User: What is the starting design, and how does it sit on ribosome-binding factor A from Candidatus Cloacimonadota?

Target: MLNSFHYLRTTEEIKKQVSKIVGQQLADPRIGFVTISRVSLSKDMKFAKIFITILDDTKREDSLFRLNNATGYIRRLLAKKIRLRETPKLQFFWENKTEQ

Starting minibinder: SEEELLEALRKVLEEFFEMYQEVVENPSEEKMRELRERLKAYIEFLRRLLKGNLSPFTKAQIRFDKKYAKSFLEEVEERMEEEQ

Predicted starting complex, target first:
């Protein structure tokens, strides 16, 4: 029970901080207007899937590429904001199941 | 098409995340070995794809997937050593 509260709180904090980093601290105009819809964190907190949506569909692939190219930088910024033994390794995914 | 390839590869990586989650929640030497071998095979498959004739964008996405899959493999191998 207590581990579940810690896990959920950590997941919400990652979502909050990644949203700020992507929206405020990245200065890449090729990234469209992206929203973090949810975060899936492994139970050991070592891996996180960051699910995103975007307003402008024409920017989907380029935005995803740019965000995944920046995961190391985003992870380093995240490490300054959260108190975990190890900051999870990130990858960004579209919230939608299919991109066909 | 390359878009269909990238989508298929993303689904495979999502499956590895779910398998990893199972290993974390219910550790089993059998499940860890299975995940390790599947990750090794997938990483080799991605390595072979990178040698093919694909656009620079597609290759970059495959490299991101490979790096992330290698991180799962490293963690699985570390867990197997700790449980020895």
């Amino acid at each position: 029970m207590l581990n579940s509260f810690h896990y959920l709180r950590t997941t919400e904090e990652i979502k909050k901080q990644v949203s700020k980093i992507v929206g405020q601290q990245l200065a890449d105009p090729r990234i469209g207007f992206v929203t973090i819809s949810r975060v899936s964190l492994s139970k050991d907190m070592k891996f996180a899937k960051i699910f995103i949506t975007i307003l402008d569909d024409t920017k989907r692939e380029d935005s995803l590429f740019r965000l995944n190219n920046a995961t190391g930088y985003i992870r380093r910024l995240l490490a300054k904001k959260i108190r975990l033994r190890e900051t999870p390794k990130l990858q960004f995914f579209w919230e939608n199941k299919t991109e066909q | 098409s390359e878009e269909e390839l990238l989508e298929a590869l993303r689904k495979v990586l999502e499956e590895f995340f779910e398998m990893y989650q199972e290993v974390v929640e219910n550790p089993s030497e059998e499940k860890m070995r299975e995940l390790r071998e599947r990750l090794k095979a997938y990483i080799e498959f991605l390595r072979r794809l990178l040698k093919g004739n694909l656009s620079p964008f597609t290759k970059a996405q495959i490299r991101f997937d490979k790096k992330y899959a290698k991180s799962f493999l490293e963690e699985v191998e570390e867990r197997m050593e700790e449980e020895q």

Model: The binder's first and third helices lie across the target's strands and a neighboring helix. Binder Phe17, Tyr20, Tyr68 and Phe72 surround target Phe47, while binder Phe57, Gln61 and Phe64 meet target Phe65. All structures and binding outcomes here are computed, not measured.

User: Which way do Q21S and F64N shift affinity?

Model: Sharply upward, the model predicts, making this the best design so far. Ser21 keeps glutamine's hydrogen bond to the backbone of target Lys43. Asn64 gives up the ring's packing on target Phe65 but hydrogen-bonds to target Gln91 and the Asn68 backbone. A polar group may suit that spot, though neither change is tested alone.

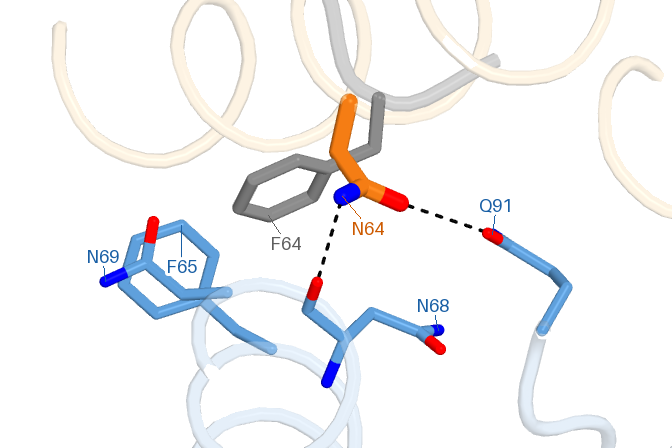
F64N beside target Phe65, Asn68, Asn69 and Gln91, with the old side chain gray, the new one orange and target residues blue. In every panel, a dashed line is a polar contact in that particular model; a bond that most other predictions lack is treated as absent in the text.

User: Would L13M, F57L, A60N and Y68F strengthen the grip?

Model: No, the predicted grip is far weaker. Phe68 still packs but, lacking a hydroxyl, loses the hydrogen bonds to the target backbone at Ala48 and Lys89. Met13 lets go of target Gln91, and Leu57 of target Glu61 and Asp62, while Asn60 stays on target Phe65. The blame cannot be apportioned.

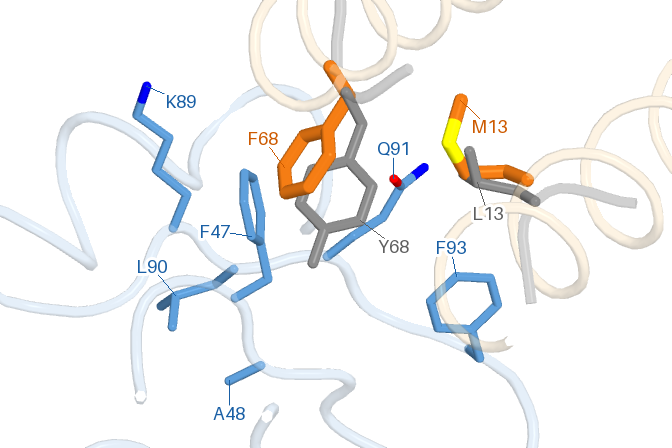
Y68F and L13M with target Phe47, Ala48, Lys89, Gln91 and Phe93.

User: What would you expect from R10E and S71D?

Model: Probably much weaker binding. Asp71 gains a salt bridge to target Lys89, but reversing the charge at position 10 removes one to target Glu61. Binder Ser21 also loses its contacts, and these losses may outweigh the gain.

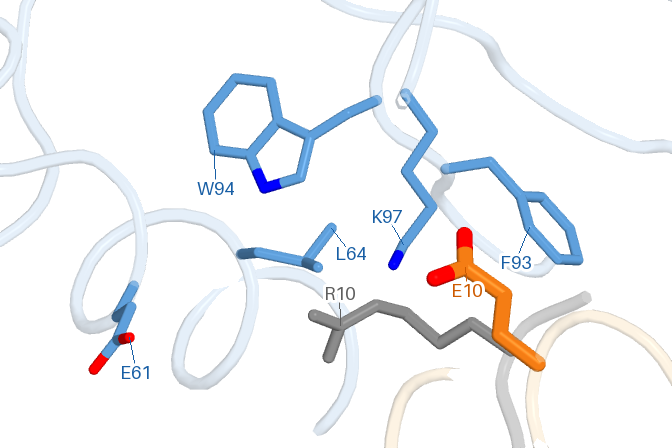
R10E near target Glu61, Leu64 and Phe93.

User: Rank R10E, E14Q, Q61F and Y68I against the best design so far.

Model: The variant is predicted to bind far more weakly. Positions 10 and 14 lose salt bridges to target Glu61 and Lys49, and Phe61 adds no new partner. Ile68 touches only target Phe47, apparently too short to reach Lys89, Leu90 and Gln91 as the ring does.

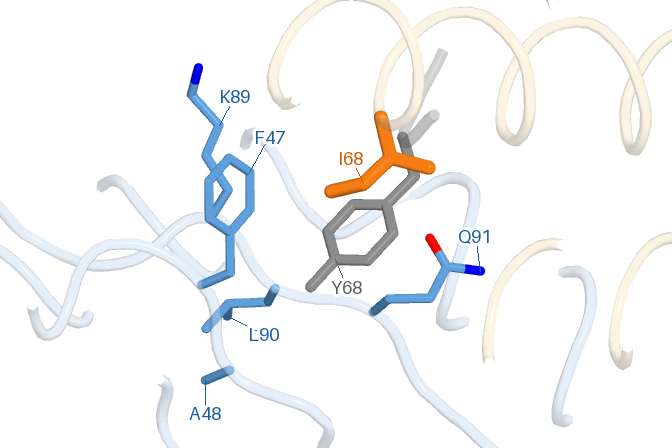
Y68I with target Phe47, Lys89, Leu90 and Gln91.

User: Are R10E, E14F, F17M and D65N likely to strengthen binding?

Model: No, predicted binding is far worse, and the model finds no reliable placement. The same two salt bridges are forfeited, along with the Phe17 ring that rests on target Leu41, Ser42 and Phe47 through Lys49. Flexible methionine may fill that site poorly, but this is conjecture.

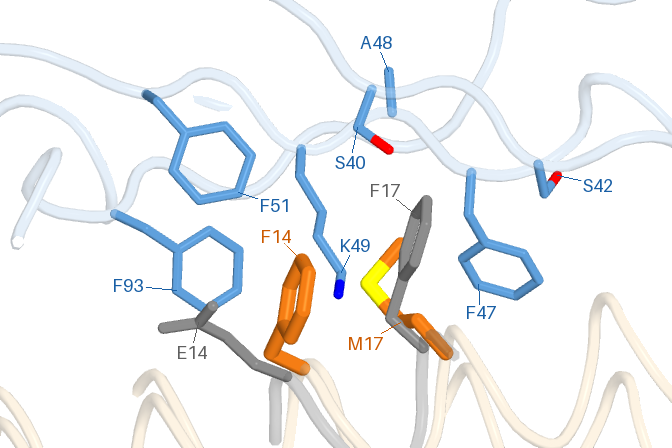
F17M and E14F near target Ser42, Phe47, Lys49 and Phe93.

User: In which direction do E3R, V24A, F57L and Q61L move affinity?

Model: Upward, by prediction, so these changes join the best design so far. Arg3 replaces a like-charge clash with salt bridges to target Asp57 and Glu61. Leu61 extends its packing from target Phe65 to Glu61 and Leu64. Leu57 keeps the ring's partners, and Ala24 touches only target Asp44. Better charge matching and nonpolar packing plausibly share the credit.

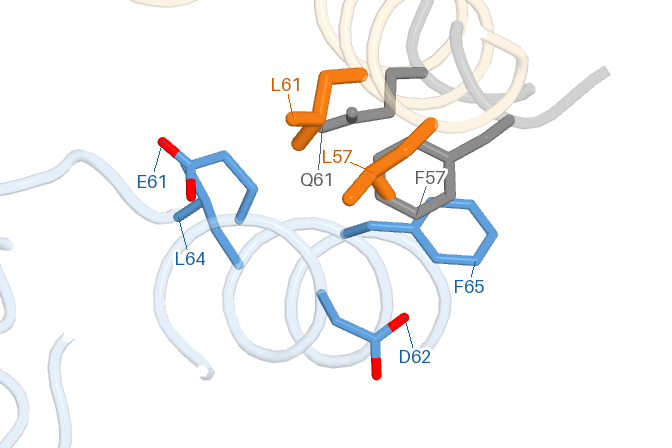
F57L and Q61L against target Glu61, Asp62, Leu64 and Phe65.

User: Would R3K, E7R, E14T and F72G tighten the hold?

Model: No, the modelled hold is far weaker, with no trustworthy pose. Glu7 and Glu14 can pair with target Arg60 and Lys49, which their replacements cannot. Lys3 stays positive, but glycine removes a ring from target Phe47 and may loosen the binder's helix.

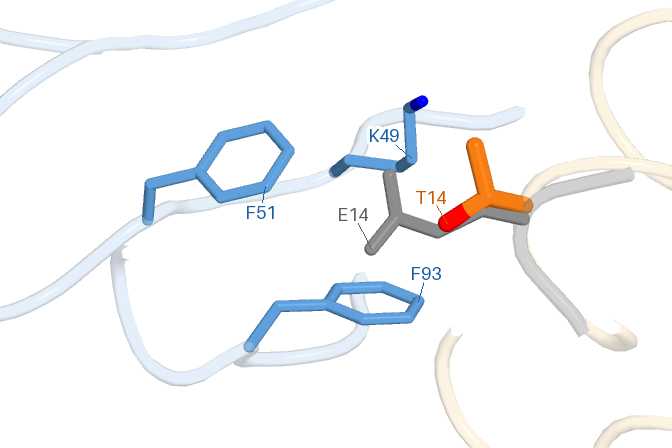
E14T near target Lys49, Phe51 and Phe93, with the variant laid onto the earlier design's pose.

User: What should E25I and E75Q do?

Model: Probably weaken binding greatly. Ile25 still touches target Lys43, but neutral Gln75 loses the salt bridge to target Lys46, and binder Arg79 loses its bridge to target Asp44. This loop seems to favor charged partners.

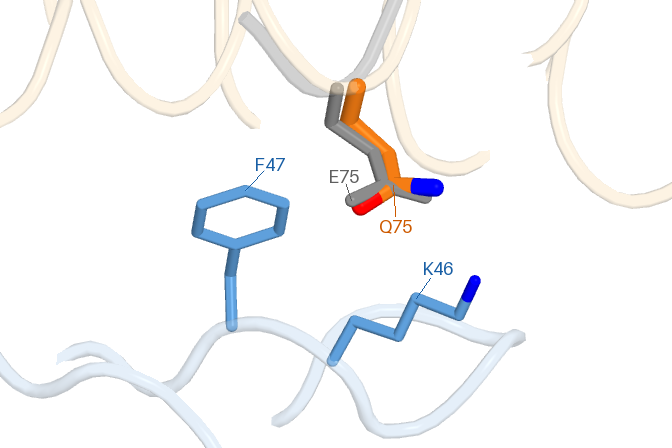
E75Q beside target Lys46 and Phe47.

User: Which binds more strongly, the best design so far or a variant with L13T and E14Y?

Model: The existing design, by a wide predicted margin. Tyr14 keeps packing on target Phe51 and Phe93 but cannot form a salt bridge with Lys49. The shorter Thr13 no longer reaches target Gln91, and binder Tyr68 leaves target Lys89, suggesting a disturbed fit.

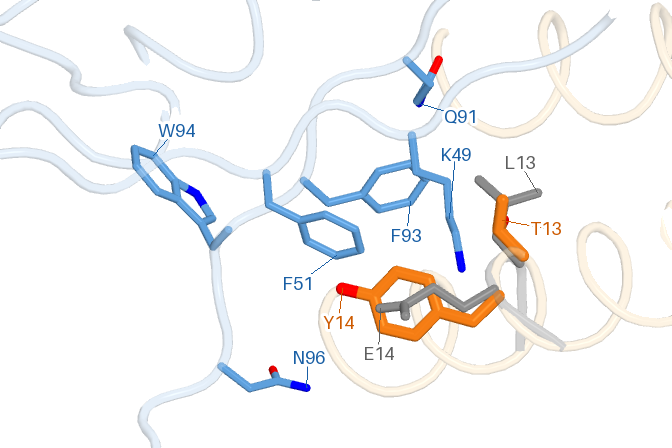
E14Y and L13T with target Lys49, Phe51, Gln91 and Phe93.

User: Are R10M, L13Y, L57Y and L61I likely to help?

Model: No, binding is predicted to fall steeply. Met10 and Tyr13 gain packing partners, and Tyr57 bonds to the backbone of target Glu61. However, Ile61 loses target Glu61 and Leu64, and binder Asp65 loses its hydrogen bond to target Gln91. The new bulk may displace the third helix.

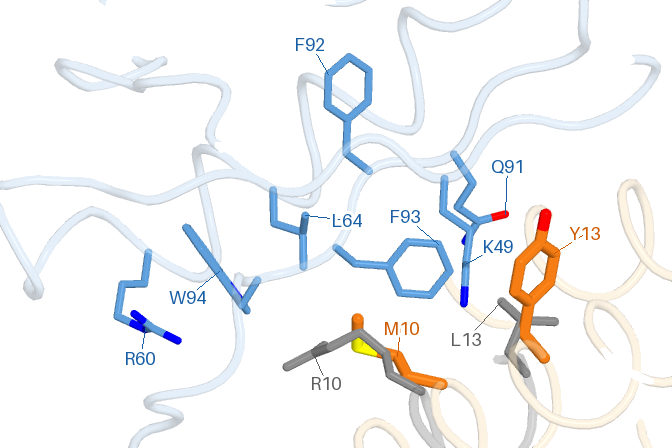
R10M and L13Y near target Lys49, Leu64, Gln91 and Phe93.

User: Where do R10L and F17H take affinity?

Model: Far downward in the prediction, with no dependable pose. Leu10 drops the charge of an arginine lying on target Phe93. Histidine is smaller and more polar than phenylalanine, so it may suit the site beside target Phe47 poorly.

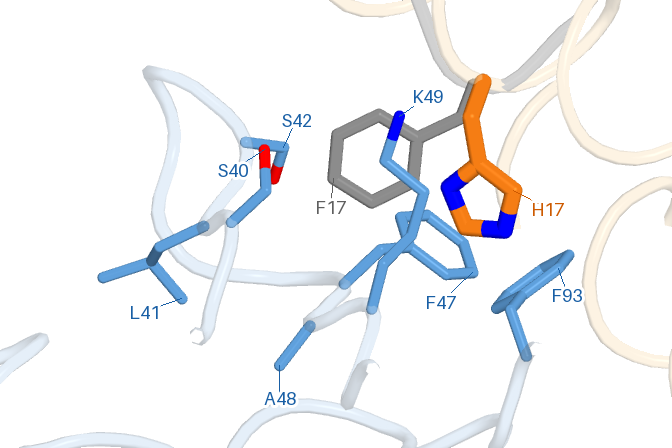
F17H near target Leu41, Ser42, Phe47, Ala48 and Lys49.

User: Would L57F and S71W strengthen the grip?

Model: No, the computed grip is much weaker. Trp71 adds contact with target Lys89, but Phe57 finds no stable partner, and binder Leu61 slips off target Glu61 and Leu64. Phenylalanine packs well at 57 in earlier designs, so the trouble may lie in its new neighbors or the bulky tryptophan.

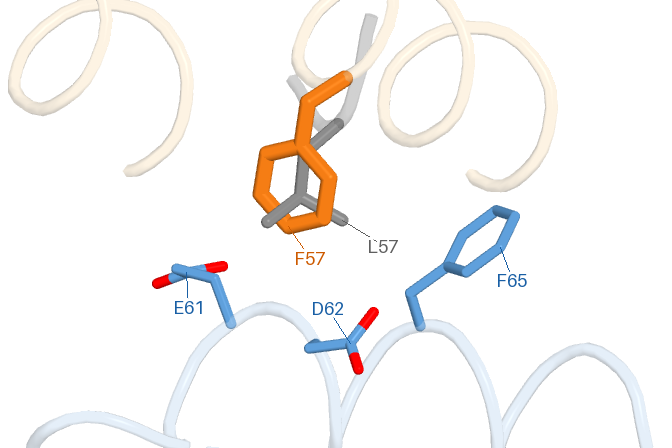
L57F near target Glu61, Asp62 and Phe65.

User: What do you expect of A24T and Y68F?

Model: Probably a large loss of binding. Thr24 only grazes target Asp44, where alanine packs, and nearby binder Ser21 loses its hold on target Ser42 and Lys43. Phe68 retains its packing without the backbone hydrogen bonds. Either change could be responsible.

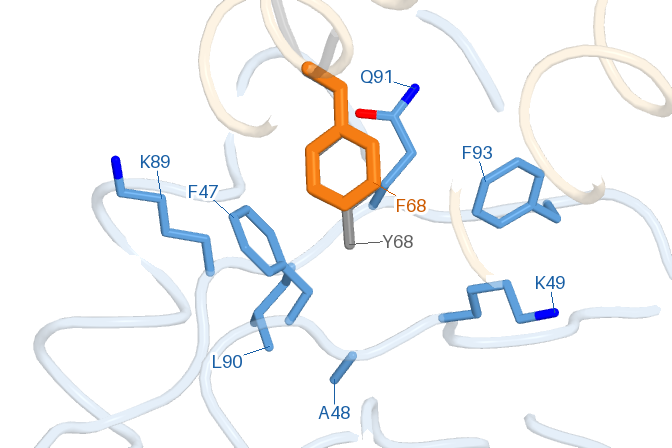
Y68F with target Phe47, Ala48, Lys89, Leu90 and Gln91.

User: How do E14I and Y68F rank against the best design so far?

Model: The variant is predicted to bind more strongly and takes its place. Ile14 trades the salt bridge for packing on target Lys49, while staying on Phe51 and Phe93, a natural setting for a nonpolar side chain. Phe68 again packs without hydrogen bonds. The hydroxyl thus looks dispensable here, which casts suspicion on Thr24 in the previous variant.

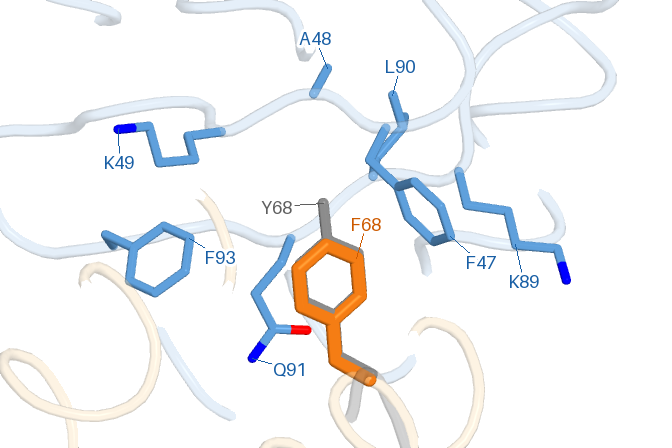
Y68F among target Phe47, Ala48, Lys89, Leu90 and Gln91.

User: Are E18R and E25K likely to strengthen binding?

Model: No, they probably weaken it greatly. Arg18 loses glutamate's salt bridge to target Lys49, and Lys25 puts a positive charge beside target Lys43. Both plausibly work against these lysines.

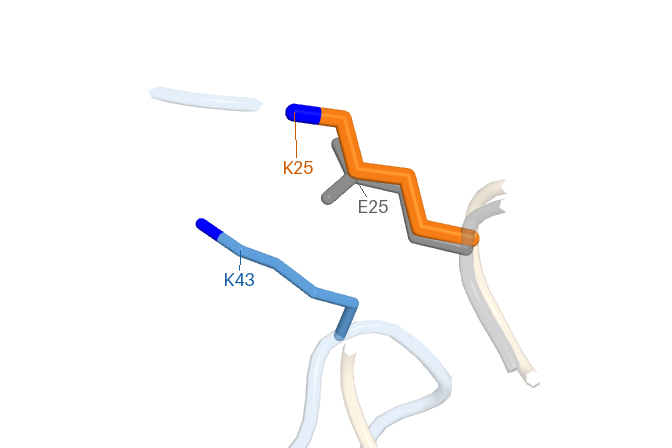
E25K beside target Lys43.

User: Which way do R3N, F17L, Y20W and E25K shift affinity?

Model: Steeply downward, the model predicts, with no convincing placement. Asn3 cannot form arginine's salt bridges, Leu17 removes the central ring, and Trp20 lacks the hydroxyl available to target Asp44. Lys25 again risks repulsion. No single cause can be isolated.

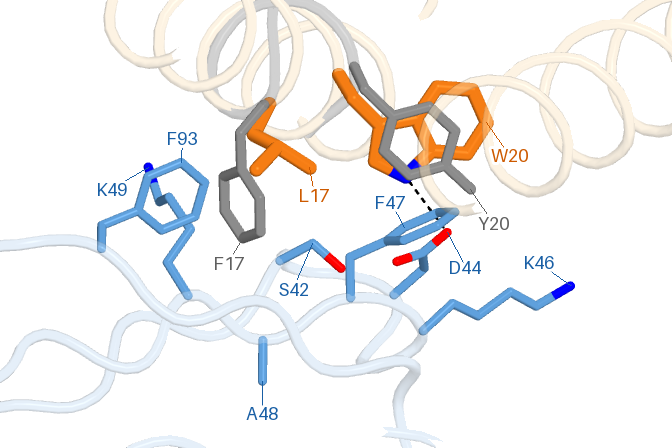
F17L and Y20W near target Ser42, Asp44, Phe47 and Lys49.

User: Which design comes out best, and what does this target want?

Model: The best carries E3R, E14I, Q21S, V24A, F57L, Q61L, F64N and Y68F, and is predicted to bind far better than the start, with a confidently modelled interface.

Final design: SERELLEALRKVLIEFFEMYSEVAENPSEEKMRELRERLKAYIEFLRRLLKGNLSPLTKALIRNDKKFAKSFLEEVEERMEEEQ

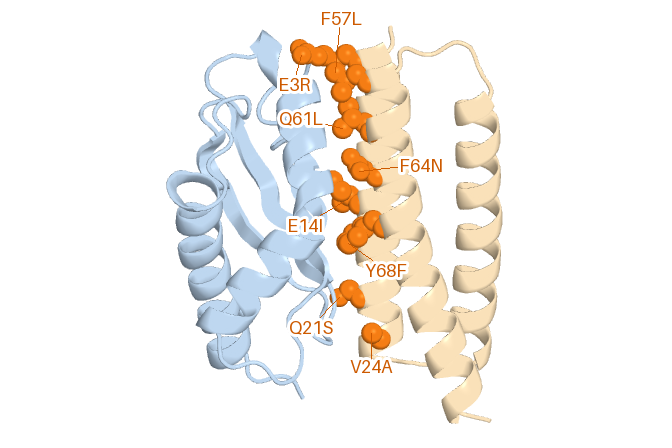
The final complex, with the target pale blue, the binder pale orange and side chains differing from the start as orange spheres.

The predictions favor aromatic rings at binder positions 17, 20, 68 and 72 around target Phe47, with tyrosine or phenylalanine at 68. They favor Leu13 and Ile14 over target Phe93, Leu57 and Leu61 on target Phe65, small residues at 21 and 24, and polar Asn64.

Around this core, they favor matched charges: binder Arg3 with target Asp57 and Glu61, binder Glu7, Glu18 and Glu75 with target Arg60, Lys49 and Lys46, and binder Arg79 with target Asp44.

They argue against replacing binder Phe17, Arg10 or Leu13, losing the ring at 68, or putting positive charges at 18 and 25. Because every variant combines changes, each preference remains an inference.